# Editing a nanobody against an Agromyces stress-response barrel protein

The site examined on the stress-response A/B barrel domain-containing protein from Agromyces posed a problem of mixed chemistry. Arginines and aspartates lay among small hydrophobic residues on a largely helical surface, so a binder had to cover nonpolar patches while accommodating charges that are costly to remove from water.

Target sequence: MIRHVVLFKLTDPVPGAVPRPFETLRDALEPLATSVPGVLSLRVSADPGTIDRHWHAVLETEHDSWDDLARYQDHPAHRRAVATIDAIVAERAVVDYER

Starting nanobody sequence: QVQLQESGGGLVQAGGSLRLSCAASGSISSIYGMGWYRQAPGKEREFVAAIYDDGDTVYADSVKGRFTISRDNAKNTVYLQMNSLKPEDTAVYYCAVALGGDGFFDYWGQGTQVTVSS

Here is the predicted structure of the unmutated complex.
Amino acid sequence: MIRHVVLFKLTDPVPGAVPRPFETLRDALEPLATSVPGVLSLRVSADPGTIDRHWHAVLETEHDSWDDLARYQDHPAHRRAVATIDAIVAERAVVDYER
Amino acid sequence: QVQLQESGGGLVQAGGSLRLSCAASGSISSIYGMGWYRQAPGKEREFVAAIYDDGDTVYADSVKGRFTISRDNAKNTVYLQMNSLKPEDTAVYYCAVALGGDGFFDYWGQGTQVTVSS
Repeated sequence: MIRHVVLFKLTDPVPGAVPRPFETLRDALEPLATSVPGVLSLRVSADPGTIDRHWHAVLETEHDSWDDLARYQDHPAHRRAVATIDAIVAERAVVDYER
Repeated sequence: QVQLQESGGGLVQAGGSLRLSCAASGSISSIYGMGWYRQAPGKEREFVAAIYDDGDTVYADSVKGRFTISRDNAKNTVYLQMNSLKPEDTAVYYCAVALGGDGFFDYWGQGTQVTVSS
């Protein structure tokens, strides 16, 4: 089983603008759990935002194999979701591991 | 290690057309994807269009049918043909390049202003 963990720093919200960056991130990523084959689990969560050194959000996915992770990343739905969220992602960090 | 140079922005009347170009240079062995984003004053930056190394394209709903993305792989250049422009298309347009297969854009241009007058 492969765990795919992505941490995000989001851009500062534009005052008054909607949707807010985390909403954009969540709404784009969560549907991938059902629209992409080979995603065993998918979770998007926000940091409470009370500590300046903390990053802002996390995506966690699980896959049966390295091949399933690769197919997930190349899937058209994933491409659309990533393209959408990249507008408001300032930085990302990724760890992939087998468990 | 990658520089992006946008061109083609300007002032145009509603209903008009513009073509944006963006050339990528520097230490590049291959480019997974190229795309365009835009930001208007008081709004979040938003996705416009992307094109990938297999020819696949993705468009934001707000521009589909009016904008066309294309790329010239020999020149590492992406184009955005913008037709039927509306005042709501007024924004700074940014070119972006993805080198890796995860689809995220790693390099961003400085932006070019597009202004659509009514």

All structures and outcomes were computational predictions, and none was tested experimentally. Residues were numbered sequentially along each chain, rather than by an antibody convention.

In the starting model, binder Y32 in CDR1 and Y52, D54 and D56 in CDR2 surrounded target R79. In CDR3, binder D102 and D106 paired with target R92, while binder F104 rested on a mostly hydrophobic patch. The binder's framework added contacts through Y37, E44, R45, F47 and W108. Each mutant was made from, and compared with, the best design so far, termed the baseline.

## D54I and D102L

For D54I with D102L, the predicted binding verdict was strongly unfavorable. Binder D54 and D102 had formed salt bridges with target R79 and R92, respectively. Hydrocarbon side chains can supply neither, and the mutant could not be placed reliably. The two edits' effects were not separable.

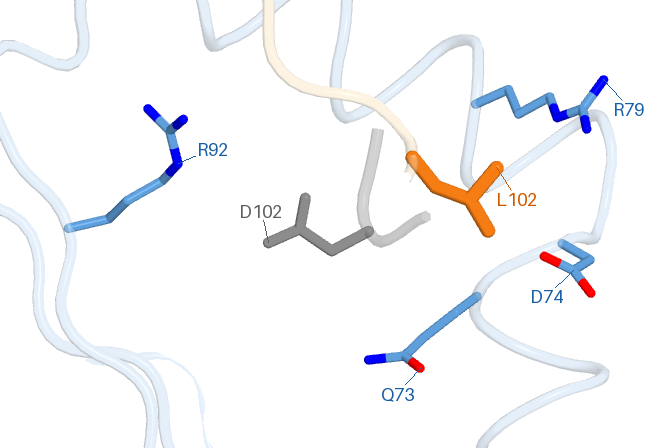
D102L is shown with target Q73, D74, R79 and R92, with the old side chain gray, the new one orange and target residues blue. In every panel, a dashed line is a polar contact in that particular model; the text goes by what most predictions agree on, which may be fewer bonds.

## Y52L and F104H

The Y52L/F104H mutant seemed, in the model, to bind far less strongly than the baseline. Binder Y52 had lain against target R79, and binder F104 against target F8, V82, I85, D86 and R92. No dependable arrangement emerged, perhaps because one edit removed a ring and the other put a polar group on a hydrophobic patch.

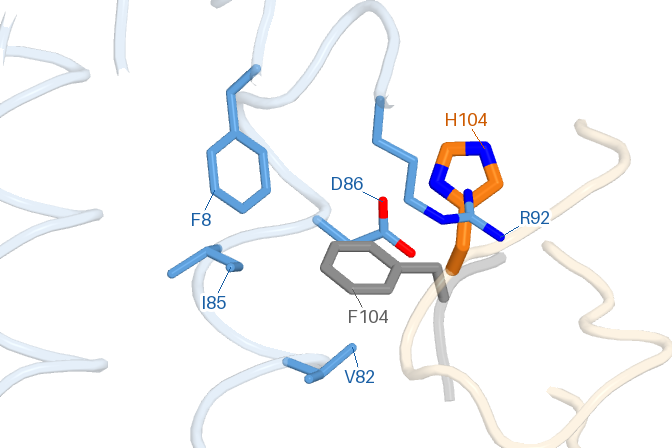
F104H is overlaid on the baseline pose beside target F8, V82, I85, D86 and R92.

## Y52D

Given Y52D, binding was expected to be greatly diminished. The binding geometry became uncertain, although aspartate could in principle pair with target R79. A short carboxylate apparently could not replace the broad surface that tyrosine had offered this arginine.

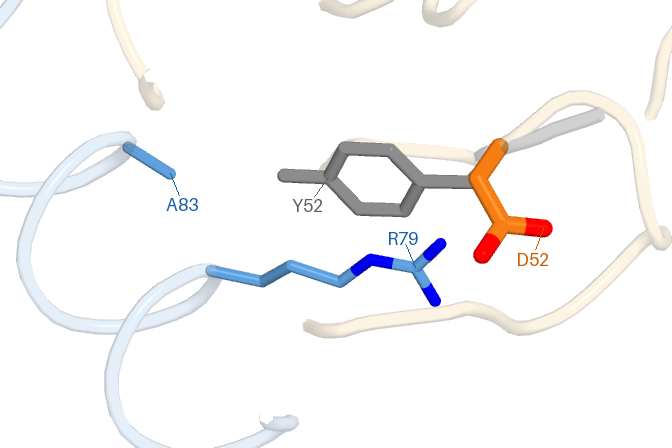
Y52D is overlaid on the baseline pose beside target R79 and A83.

## Y32R

Computed binding placed Y32R below the baseline. The tyrosine had hydrogen-bonded to target D74 and R79, whereas the arginine found no lasting partner, possibly because target R79 repelled it. Binder E44 also lost contact with target P21, and binder R45 its hydrogen bond to the target A87 backbone.

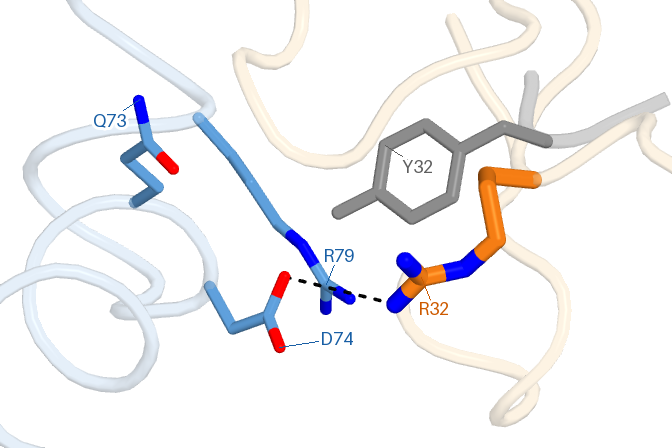
Y32R is shown with target Q73, D74 and R79.

## Y52R

Y52R was of interest because it severely impaired predicted binding. The ring lying against target R79 gave way to a second positive charge, and no reliable complex was obtained. Lost packing was a plausible cause, as with aspartate, and repulsion may have added to it.

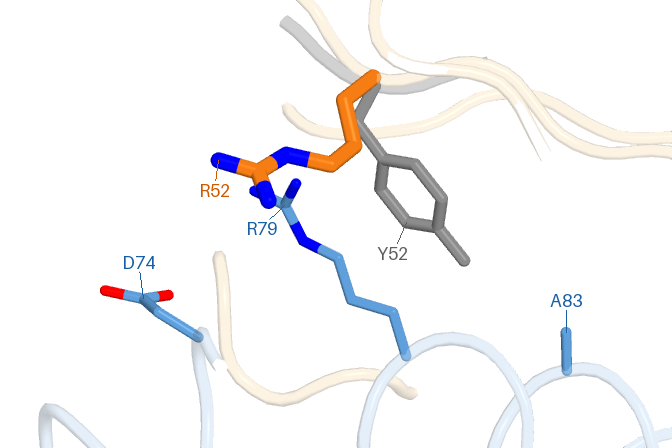
Y52R is overlaid on the baseline pose beside target D74, R79 and A83.

## D54G and F104L

For D54G with F104L, the computed verdict on binding was strongly unfavorable. Glycine removed a salt bridge to target R79, and leucine offered less surface to the patch around target V82 and I85. Either edit could have accounted for the mutant's uncertain placement.

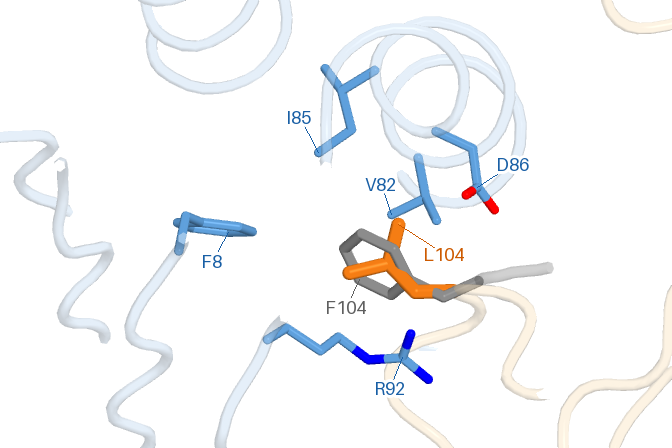
F104L is shown with target F8, V82, I85, D86 and R92.

## F104Y and D106F

The F104Y/D106F mutant was predicted to bind much more weakly than the baseline. One edit added a hydroxyl to the ring on the hydrophobic patch, and the other replaced a charged partner of target R92 with a bulky ring. Without a trustworthy structure, the cause remained open.

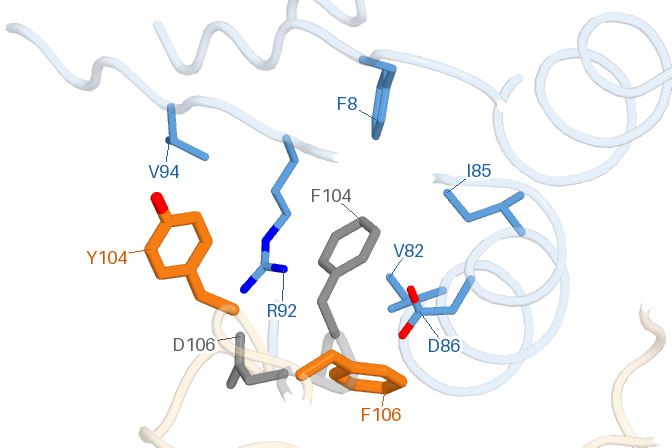
F104Y and D106F are overlaid on the baseline pose beside target F8, V82, I85, D86, R92 and V94.

## D54Q and D106W

Given D54Q and D106W, the model anticipated sharply reduced binding. The aspartates had paired with target R79 and R92, respectively, and the mutant had no well-defined position. Lost charge, tryptophan's bulk or both may have been responsible.

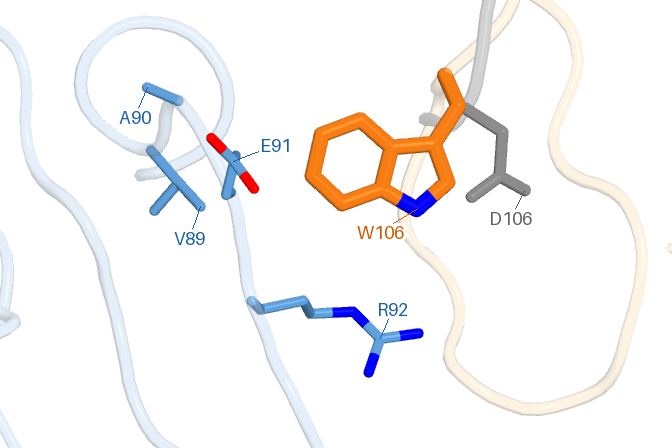
D106W is shown with target V89, A90, E91 and R92.

## D54Y and D102H

Predicted binding put D54Y with D102H far below the baseline. Rings replaced the carboxylates that had engaged target R79 and R92, and no convincing complex formed. This echoed D54I/D102L, again without showing which position mattered more.

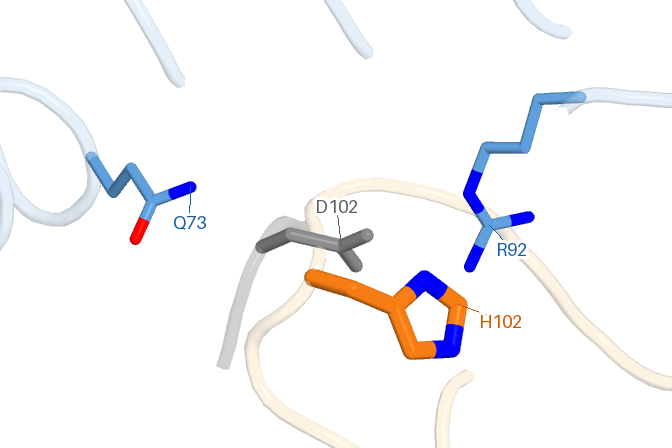
D102H is overlaid on the baseline pose beside target Q73 and R92.

## D54E and F104M

D54E with F104M merited attention because it greatly weakened modelled binding. Binder E54 kept its charge but lost the salt bridge to target R79, suggesting that length mattered. Of phenylalanine's contacts, binder M104 retained only target R92, which also lost its salt bridge with binder D106. Neither edit could be blamed alone.

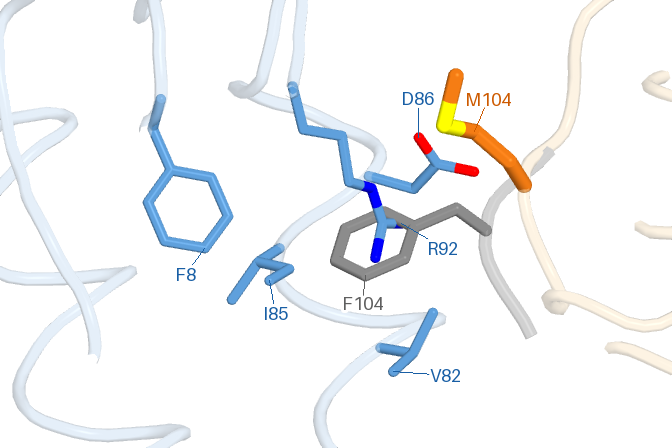
F104M is shown with target F8, V82, I85, D86 and R92.

## Y32H

For Y32H, the predicted binding verdict was neutral, and the baseline was retained. Histidine only grazed target R79, giving up tyrosine's hydrogen bonds to target D74 and R79. Those bonds thus appeared dispensable, which pointed to arginine's charge or shape as the difficulty in Y32R.

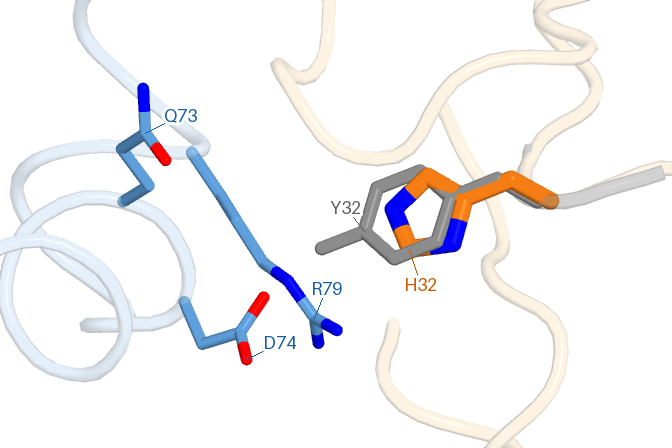
Y32H is shown with target Q73, D74 and R79.

## S29F and D56E

The S29F/D56E mutant appeared, by computation, to bind about as strongly as the baseline. Binder position 29 in CDR1 made no persistent contact before or after. Binder E56 kept the salt bridge to target R79 and reached target P76, but framework contacts with target V14, P21 and A87 were lost, perhaps offsetting that gain. The mutant was set aside.

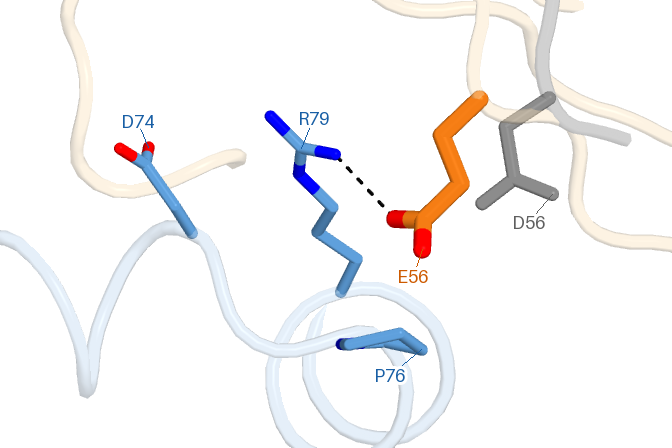
D56E is shown with target D74, P76 and R79.

## D56Y

Given D56Y, much weaker binding was expected. Tyrosine could not reproduce the salt bridge to target R79, and the complex became ill-defined. Since glutamate had been accommodated, this position seemed to need negative charge, a slimmer side chain or both.

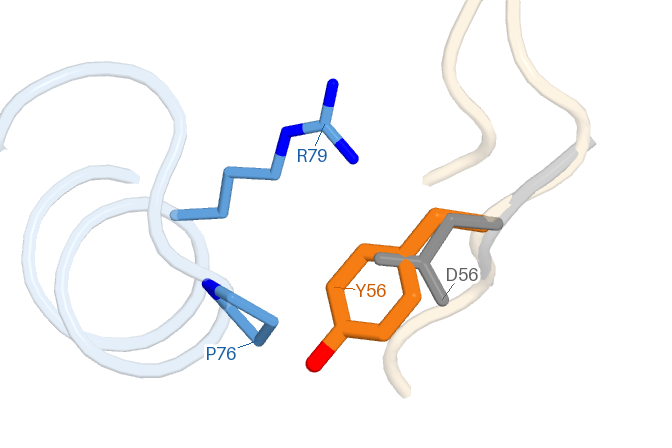
D56Y is overlaid on the baseline pose beside target P76 and R79.

## D56Q and D102N

Modelling placed the binding of D56Q with D102N below the baseline. Binder Q56 touched target P76 and R79, but with a hydrogen bond to the arginine in place of a salt bridge. Binder N102 lost the bridge to target R92 and only brushed the surface. Binder D61 gained a salt bridge to target R80, while other framework contacts lapsed. Lost charge was a plausible cause, although neither edit was isolated.

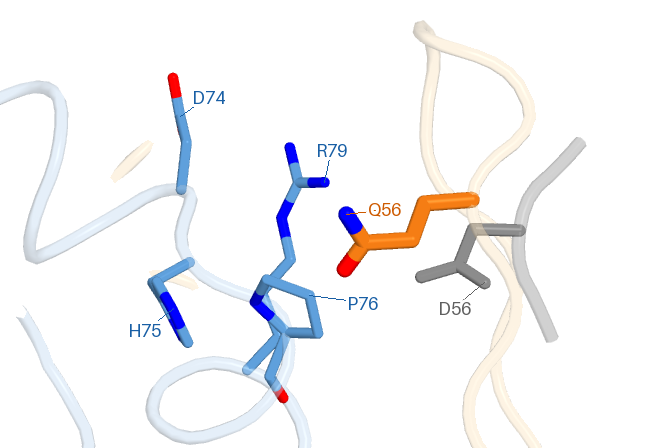
D56Q is shown with target D74, H75, P76 and R79.

## D56E and V58I

D56E with V58I was of interest because it improved predicted binding. Binder E56 again paired with target R79 and reached target P76. Where valine had contacted only target R80, the larger binder I58 also met target R79. The neutral S29F/D56E result suggested that isoleucine contributed, but V58I was never tested alone. Both edits entered the baseline.

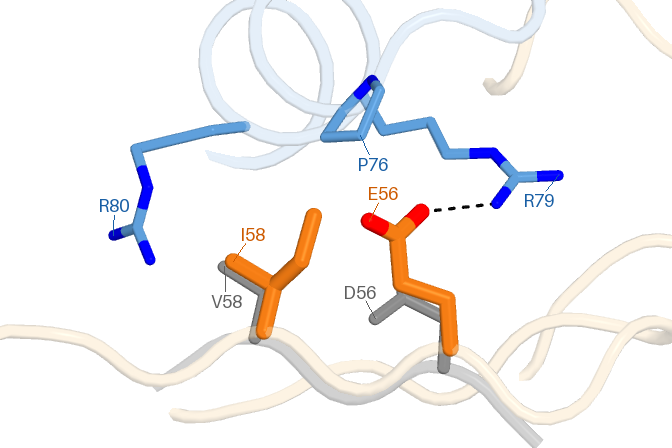
V58I and D56E are shown with target P76, R79 and R80.

## D53S and G101Y

For D53S with G101Y, the computed binding verdict was favorable. Binder D53 in CDR2 had scarcely reached target R79, and serine made no stable contact. In CDR3, binder G101 had skimmed target Q73 and D74, whereas tyrosine settled against target A70 and Q73. Binder E44, F105 and W108 gained packing, although binder E56 left target P76. Broader coverage may have explained the result, and both edits were carried forward.

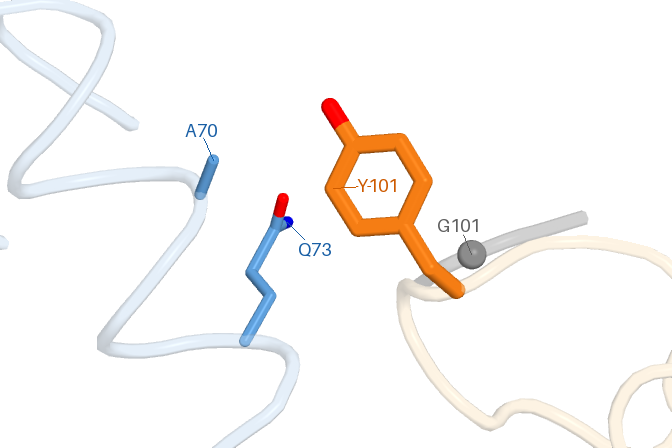
G101Y is shown with target A70 and Q73.

## Y101R and F104W

The Y101R/F104W mutant seemed, in the model, to bind about as strongly as the baseline. Binder R101 exchanged tyrosine's packing for a salt bridge to target D74. Binder W104 kept phenylalanine's contacts and added target D86 and V89. The edits might have been individually neutral or mutually offsetting, and neither was kept.

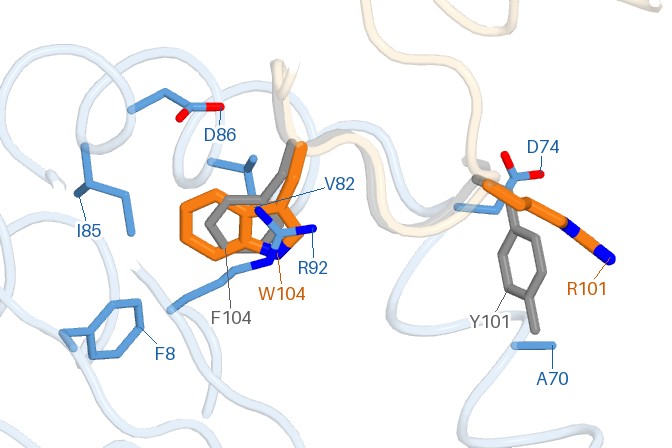
F104W and Y101R are shown with target F8, A70, D74, V82, I85, D86 and R92.

## Y52F and Y59R

Given Y52F and Y59R, binding was expected to be diminished. Binder F52 still lay against target R79, and binder position 59 in CDR2 went from a marginal contact to a backbone hydrogen bond with target R80. These local contacts did not explain the decline. Elsewhere, binder I58 lost target R79 and binder F105 lost target A83.

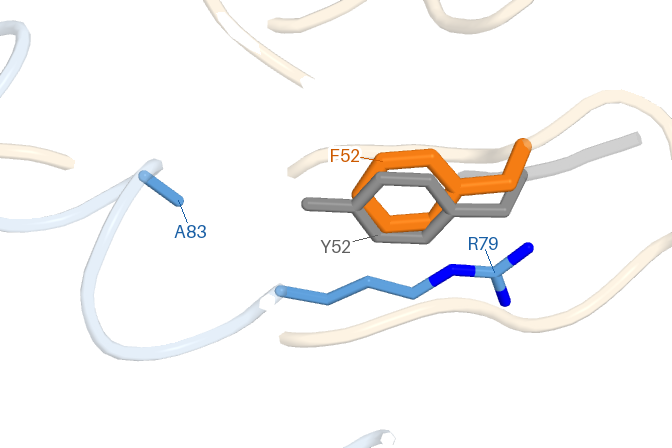
Y52F is shown with target R79 and A83.

## D106N

Computed binding placed D106N above the baseline, and the edit was kept. Asparagine gave up the salt bridge to target R92 without finding a steady partner, and binder D102 lost its bridge too. Binder Y32 lost its bond to target D74, and binder R45 its packing against target A87. Binder E44 and F47 gained contacts with target P13 and T84, respectively. A small repositioning was possible, but the contacts did not clearly explain the gain.

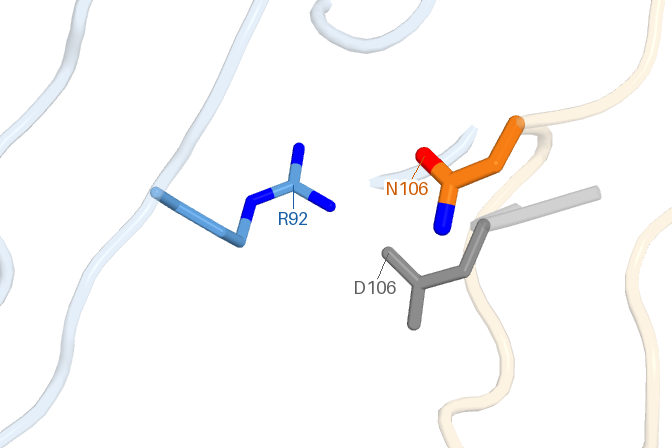
D106N is shown with target R92.

## The resulting design and the preferences of the site

The best design combined D53S, D56E, V58I, G101Y and D106N, and was predicted to bind far better than the starting nanobody.

Final sequence: QVQLQESGGGLVQAGGSLRLSCAASGSISSIYGMGWYRQAPGKEREFVAAIYSDGETIYADSVKGRFTISRDNAKNTVYLQMNSLKPEDTAVYYCAVALGYDGFFNYWGQGTQVTVSS

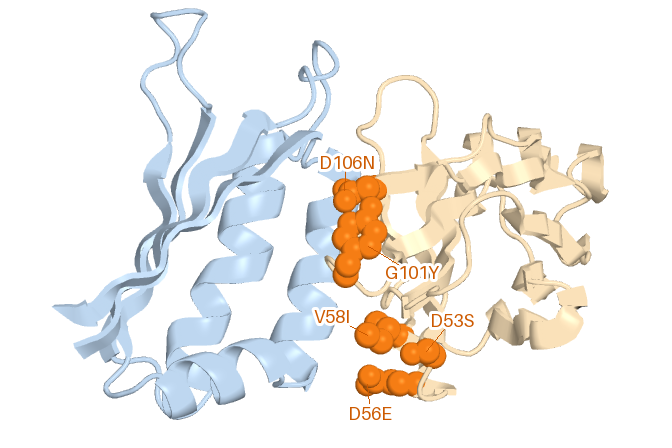
The final complex is shown with the target pale blue, the binder pale orange and side chains differing from the start as orange spheres.

The predictions favored enclosing target R79 with both charge and packing: tyrosine at binder position 52, aspartate at 54, and glutamate at 56 together with isoleucine at 58. Every mutant that altered binder position 52 or 54 fared worse, although 54 was never edited alone. Beside target V82 and R92, the predictions favored phenylalanine, or possibly tryptophan, at binder position 104, again on evidence from paired edits. The unedited binder residues Y37, R45, F47 and F105 held the target helix from A83 to A87, and binder E44 engaged target P13, V14 and P21.

Salt bridges to target R92 appeared dispensable, with asparagine preferred to aspartate at binder position 106. Binder S53 and Y101 were favored as a pair, although neither was among the final steady contacts. The predictions argued against arginine at binder position 32, arginine or aspartate at 52 and tyrosine at 56, and, less conclusively, against smaller or more polar residues at 104 and large aromatics at 106.